# Nanobody design against gamma-glutamyl-gamma-aminobutyrate hydrolase

The target is gamma-glutamyl-gamma-aminobutyrate hydrolase from Rhodospirillales, possibly one domain of it.

Target sequence: MAVRYPKLIGISCCQKAFGVFGMVNHAASDTYVRAVDQVVGAVPILIPANGKCADVSTLLDRLDGLILTGSRSNVAAEFYGGPPQISDDAPEDPARDQVTLPLVRGAIERGLPVLAICRGLQELNVALGGTLHQRLQEMPGKIDHSTPMQAHGPVRVGKAHFIAIRPGGVLDTIVQSTRLAVNSLHNQGIQRMARGLLVEARAIDGTIEAISGTGRGYLLGVQWHPEYDFDRDIASQRVFESFGAAVRGV

Starting nanobody, numbered sequentially along the chain: QVQLVESGGGLVQAGGSLRLSCAASGSTISIYGMGWYRQAPGKQRELVAVIFDGGPPGYADSVEGRSTISSDNAKNTVYLQLSSLKPEDTAVYYCNALVWTSPRSGAADVYWGQGTQVTVSS

This is the structural model for those sequences.
Amino acid sequence: MAVRYPKLIGISCCQKAFGVFGMVNHAASDTYVRAVDQVVGAVPILIPANGKCADVSTLLDRLDGLILTGSRSNVAAEFYGGPPQISDDAPEDPARDQVTLPLVRGAIERGLPVLAICRGLQELNVALGGTLHQRLQEMPGKIDHSTPMQAHGPVRVGKAHFIAIRPGGVLDTIVQSTRLAVNSLHNQGIQRMARGLLVEARAIDGTIEAISGTGRGYLLGVQWHPEYDFDRDIASQRVFESFGAAVRGV
Amino acid sequence: QVQLVESGGGLVQAGGSLRLSCAASGSTISIYGMGWYRQAPGKQRELVAVIFDGGPPGYADSVEGRSTISSDNAKNTVYLQLSSLKPEDTAVYYCNALVWTSPRSGAADVYWGQGTQVTVSS
């Protein structure tokens, strides 16, 4: 019998301090690991947030797809020419940015499947030359897209608002709908979208909630967290299924 | 190119009801969705209800069961019926509209009305 060789999916990490002594770890949520294992049917590999990806080609030659994960940390403002963060902002993670930004650029050049989630959508935009609003909730006419400070458990991951999906676009095809209820766990959002990207969805307040690429290969960014409920929400499951189909070449 | 005018706000006692209206005018043919939001003093603007072309309405948890959003397409008007009002519902209520302006690029415009005050006394 022939041995099957499974697909290998890179999952970006953050630097996180754990334990009583605050030891730095390279971490990603279990939800991404489960989505890759259970929906994509592939081997998940964690990519360290180690401050530099010296050989993007070496990593990408061994991967069949890339997931950029969500996080509460912000993309460092220097990477998009933004003003320095203030004390009320979430911390930056430049060790992550220095890995993920060149990695996603290299993946796009190769036509390697990319799924970018929440912070990952923001990294995708920045990597291609776009910019971010640092505090959406302070902008005129924007709603609060962030998690309440007292939120915990199911309230934090529940549906928070509705998005309009571009009719006939990539996301419409994936979720088979032109509207969707989504969770919302972000303070930042796209200010100027990079060239080579298309808007796939917006919140009613105009905030960009999903993007795709204009080039070859699968490229999808979503601003919400489908990894939180892919096992009980059909739209979230279809997002990971579409990535899996691209990874398998179908 | 779209103008939105809210009406129907006012002072009401707790337990009472109000019907808010949002009349759209101008280039309304491309409106994809309309929503009602509210902003209490010192708080961020929050979702109340949305209605998309050709779809069922959506509601925030805080008003589900106490609100109904509906549309009259002949009048380009969206309504928000609020019932069982509480002092916590006191806010300026805003209507908005999302319009796709370039389907190829996904560009859109968002229009807001100037708001209508709802005050719920105890």

All structures and binding changes here are computed rather than measured, and reflect how a structure prediction model scores each variant's interface.

1. The first mutant carries p.Phe52Tyr in CDR2, where the phenylalanine packs against target Phe162, Ile163, Ala164, Arg179 and Ile204. It ranks lower than the parent (the best design so far, here the starting nanobody). Tyr52 adds a hydrogen bond to the backbone of target Phe162 but loses Ile204, suggesting that nonpolar packing is worth more here than a hydroxyl.

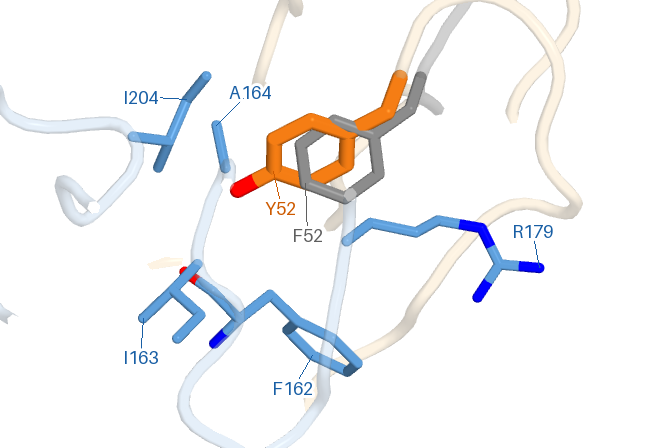
p.Phe52Tyr beside target Phe162, Ile163, Ala164, Arg179 and Ile204, with the old side chain gray, the new one orange and target residues blue. Dashes in these pictures mark polar contacts in a single prediction; the text follows the consensus of the predictions, so the two can differ.

2. The change p.Trp100Gln replaces a CDR3 tryptophan lying against target Ala164, Arg166, Pro167, Ala201 and Arg202. This mutant is expected to be a much weaker binder, and the model cannot place it reliably. A flexible, polar glutamine probably cannot cover the surface that the broad indole ring spans.

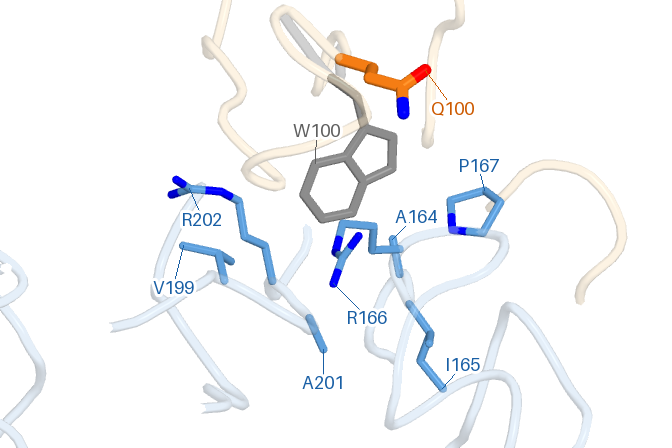
p.Trp100Gln with target Ala164, Arg166, Pro167 and Arg202.

3. Here p.Phe52Leu revisits the ring between target Phe162 and Ile204, while p.Val110Met alters a CDR3 residue resting on target Asp205. The pair is inferior by the score. Met110 keeps its contact, but Leu52 retains only target Arg179, and binder Tyr32 lets go of target Thr178. Lost aromatic packing is the likelier cause, though the changes are not tested separately.

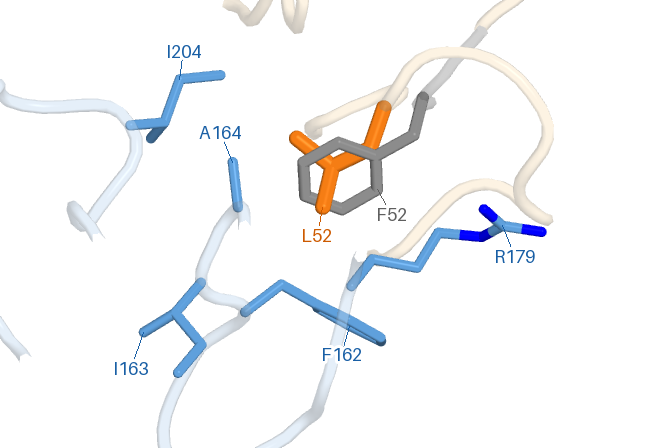
p.Phe52Leu with target Phe162, Ile163, Ala164, Arg179 and Ile204.

4. In CDR3, p.Arg104Leu and p.Ala107Asp replace an arginine that grazes target Arg166 and Leu198 and an alanine that grazes target Arg202. The mutant ranks about level with the parent, which is retained. The Leu104 backbone hydrogen-bonds to target Arg166, while Asp107 forms no salt bridge with Arg202. Both side chains seem too peripheral for their charge to matter much.

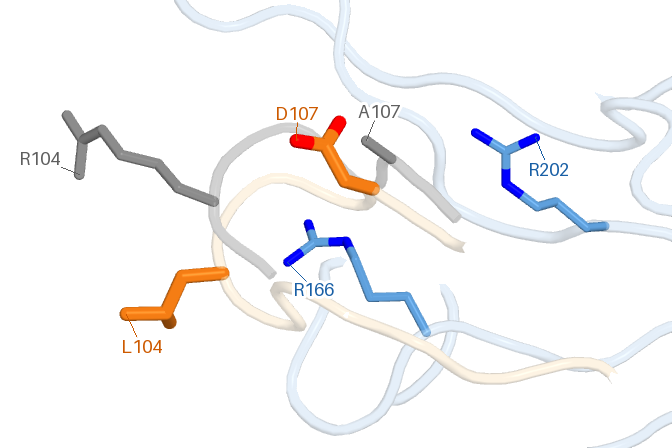
p.Arg104Leu and p.Ala107Asp with target Arg166 and Arg202.

5. The next mutant combines p.Gly33Ala in CDR1, at the fringe of target Ile204, with p.Ser105Thr in CDR3, in light contact with target Leu198 and Val199. It ranks higher and becomes the parent. Ala33 remains marginal, whereas Thr105 packs on target Leu198 and forms a backbone-to-backbone hydrogen bond with Val199. The backbone of binder Arg104 also bonds to target Arg166. Threonine's branched side chain may settle the loop against this strand, but either change could contribute.

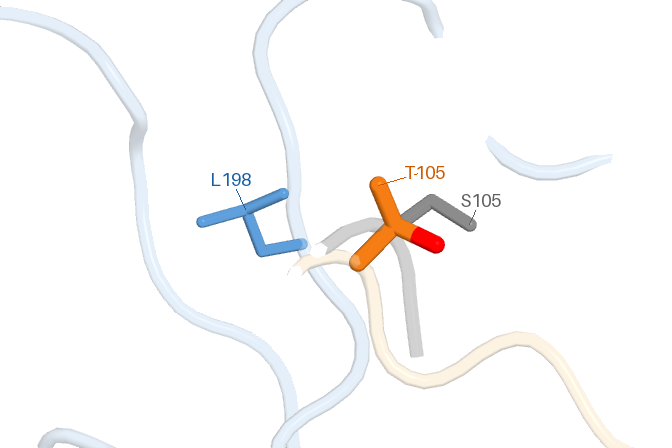
p.Ser105Thr with target Leu198.

6. The changes p.Leu98Ile and p.Thr105Phe affect a CDR3 leucine packed on target Ile204 and the threonine beside target Leu198 and Val199. Together they are predicted to destabilize the complex severely, leaving no dependable binding pose. Branching near the backbone at 98 or a bulky ring at 105 might distort the loop, but there are no contacts to decide between them.

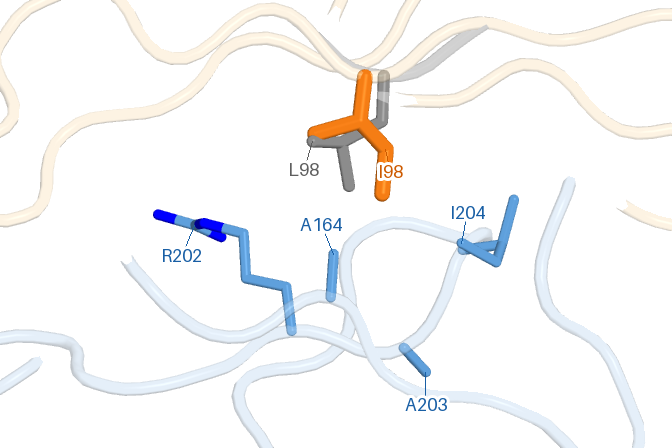
p.Leu98Ile with target Ala164, Arg202, Ala203 and Ile204.

7. This mutant pairs p.Tyr59Phe, at a CDR2 position just brushing target Phe162, with p.Gly106Val, at a CDR3 glycine whose backbone bonds to target Arg202. It ranks far lower. Phe59 stays peripheral, and Val106 keeps the bond while reaching target Arg192 and Met193. However, binder Pro103 and Arg104 lose their backbone bonds to target Arg166, and binder Thr105 slips off target Leu198. The added side chain at 106 plausibly displaces the loop, although its effect is not isolated.

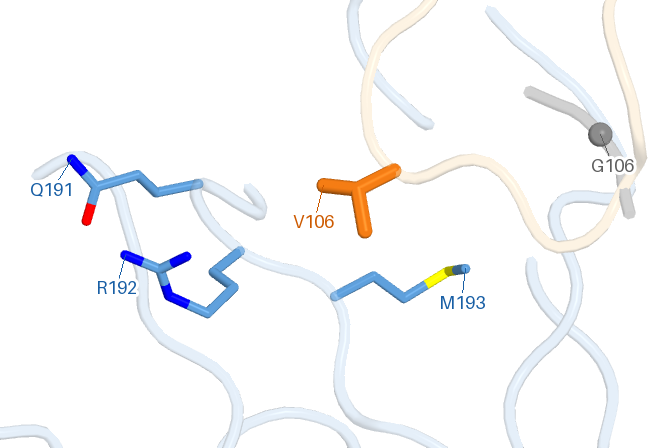
p.Gly106Val with target Gln191, Arg192 and Met193, the old binder laid onto the new pose.

8. With p.Gly55Ile comes p.Trp100Val, replacing a CDR2 glycine at the edge of target Arg179 and the tryptophan covering target Ala164 through Pro167 and Arg202. The result is greatly inferior by the score, and its placement is uncertain. Valine is hydrophobic but probably too small to stand in for the indole, and Ile55 may add a penalty of its own.

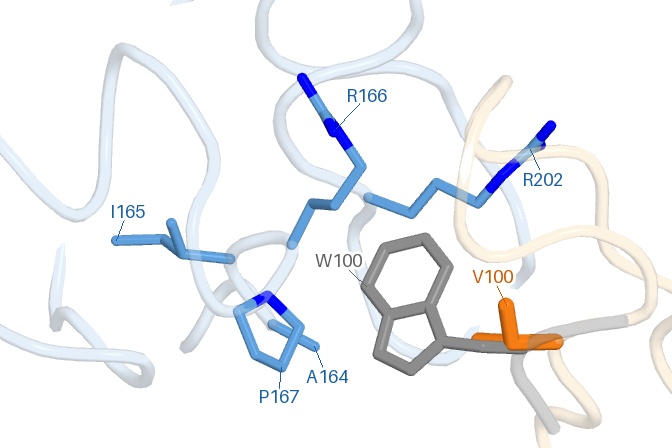
p.Trp100Val with target Ala164, Ile165, Arg166, Pro167 and Arg202.

9. The single change p.Leu98Phe enlarges the leucine that packs only on target Ile204. It is predicted to stabilize the complex and is carried forward. Phe98 reaches target Ala164 and Arg202 as well as Ile204, so the ring likely fills space that leucine leaves open. The gain comes even though binder Thr105 loses its hold on target Leu198 and Val199, and binder Ala108 comes away from target Arg202.

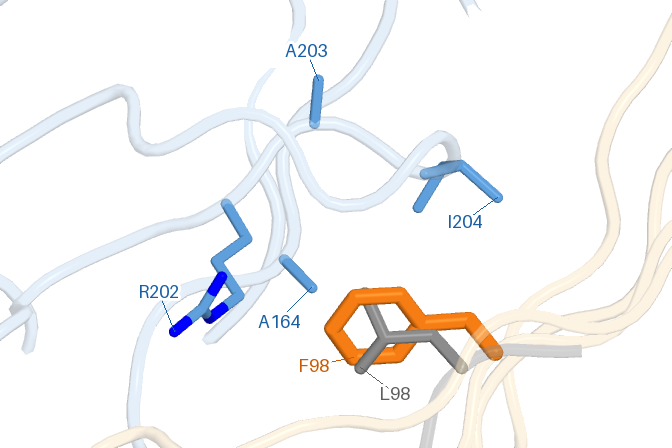
p.Leu98Phe with target Ala164, Arg202, Ala203 and Ile204.

10. Next come p.Asn96Phe and p.Trp100Tyr in CDR3. The asparagine hydrogen-bonds to the backbone of target Ile204, and the tryptophan lies along target Ala164 through Pro167. Much weaker binding is expected, and no trustworthy pose emerges. Phenylalanine cannot make asparagine's side-chain bond, and tyrosine offers a smaller ring than tryptophan, so either loss could be responsible.

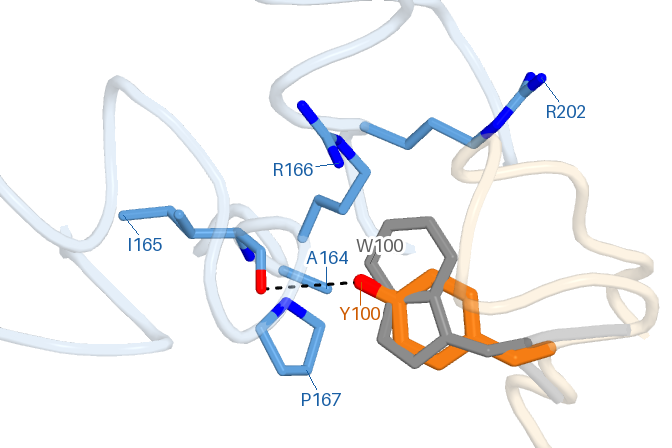
p.Trp100Tyr with target Ala164, Ile165, Arg166, Pro167 and Arg202.

11. The change p.Met34Val alters a CDR1 residue with no consistent target contact, and p.Pro103Leu alters a CDR3 proline that only skims target Arg166 and Pro167. Superior by the score, this mutant becomes the parent. Leu103 packs on target Pro167 and bonds to Arg166 through its backbone. Binder Ala33 now packs on target Ile204, and binder Thr105 regains its bond to target Val199. Leucine may let the loop seat more closely, though Val34, still out of contact, could help indirectly.

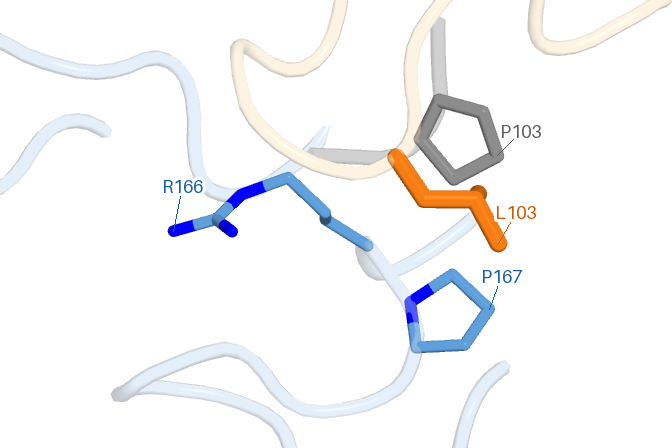
p.Pro103Leu with target Arg166 and Pro167.

12. In p.Arg104Gln, the residue replaced bonds to target Arg166 through its backbone. Predicted binding is essentially unchanged, and the parent stays. Gln104 makes only glancing contact with target Arg166 and Leu198. As with leucine in mutant 4, the result suggests that this position does not need a positive charge.

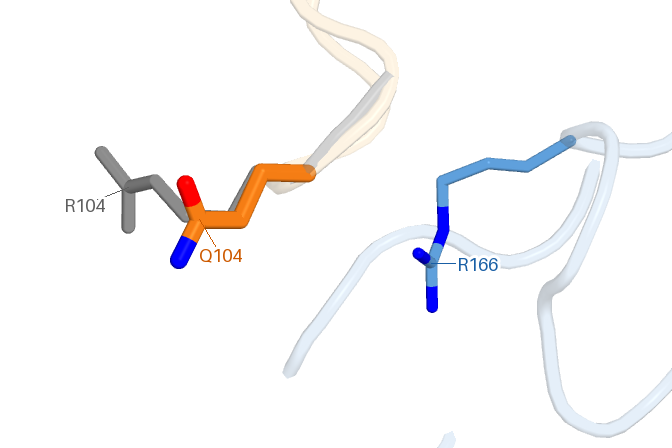
p.Arg104Gln with target Arg166.

13. This mutant joins p.Gly55Leu, at the glycine bordering target Arg179, to p.Phe98Ser, at the ring spanning target Ala164, Arg202 and Ile204. It ranks well below the parent, a large drop. Leu55 packs on target Phe162 and Arg179, and Ser98 bonds to the backbone of target Ile204. Binder Tyr32 trades its bonds to target Thr178 for contacts with Arg202 and Ala203. The new contacts probably cannot repay the loss of the ring, though bulk at 55 may also be costly.

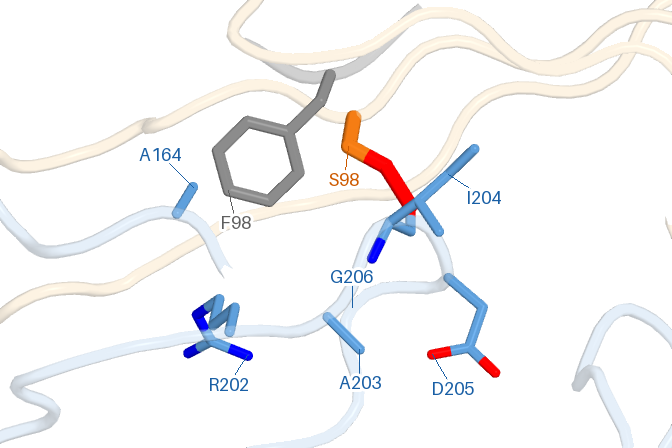
p.Phe98Ser with target Ala164, Arg202, Ala203 and Ile204.

14. The change p.Tyr32Arg replaces a CDR1 tyrosine that packs on target Ala164 and hydrogen-bonds to both the side chain and backbone of Thr178. With it comes p.Gly58Gln in CDR2, at the margin of target Phe162. The mutant is expected to be a weaker binder. Gln58 packs on target Phe162, but Arg32 finds no lasting partner. Losing the tyrosine's ring and hydroxyl together is the most likely explanation.

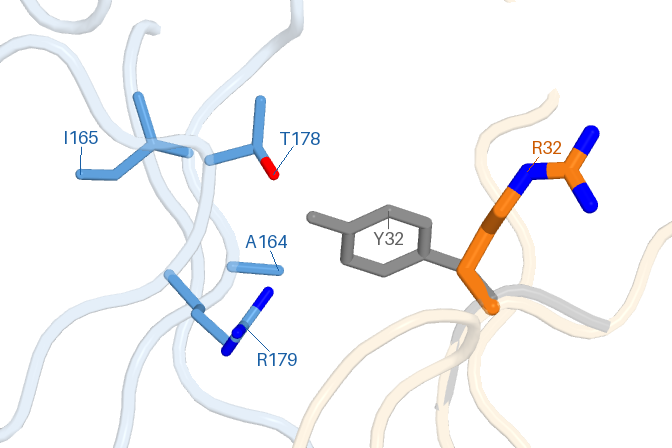
p.Tyr32Arg with target Ala164, Ile165, Thr178 and Arg179.

The best design overall is mutant 11, which carries p.Gly33Ala, p.Met34Val, p.Leu98Phe, p.Pro103Leu and p.Ser105Thr. It ranks far higher than the starting nanobody, and its interface is predicted with confidence.

Final sequence: QVQLVESGGGLVQAGGSLRLSCAASGSTISIYAVGWYRQAPGKQRELVAVIFDGGPPGYADSVEGRSTISSDNAKNTVYLQLSSLKPEDTAVYYCNAFVWTSLRTGAADVYWGQGTQVTVSS

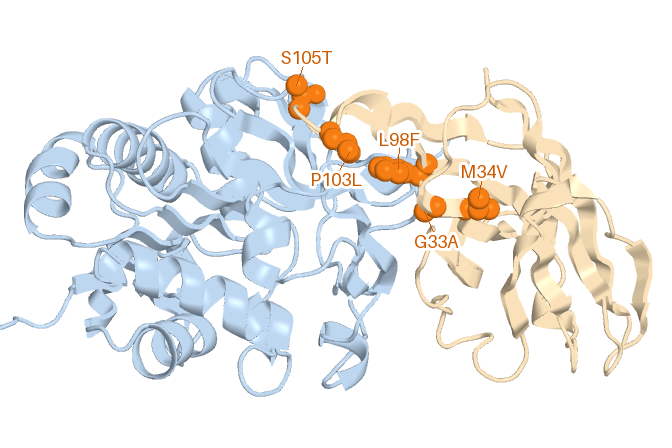
The whole final complex, with the target pale blue, the binder pale orange and side chains that differ from the start as orange spheres.

The predictions favor aromatic side chains across the target surface formed by Phe162 through Pro167 and Arg202 through Ile204. On the binder, that means phenylalanine at 52 and 98 and tryptophan at 100, with Tyr32 bonding to target Thr178 and Asn96 to the backbone of target Ile204. They also favor a CDR3 whose backbone can bond to target Arg166, Val199 and Arg202, here with Leu103, Thr105 and Gly106. Position 104 tolerates varied chemistry, as 107 appears to.

The changes to avoid are replacing Trp100, adding a hydroxyl at 52 and, on evidence from paired changes, giving up the rings at 32, 52 or 98. Bulky residues at 55, 96, 105 and 106 are also suspect, although each appears only alongside another change.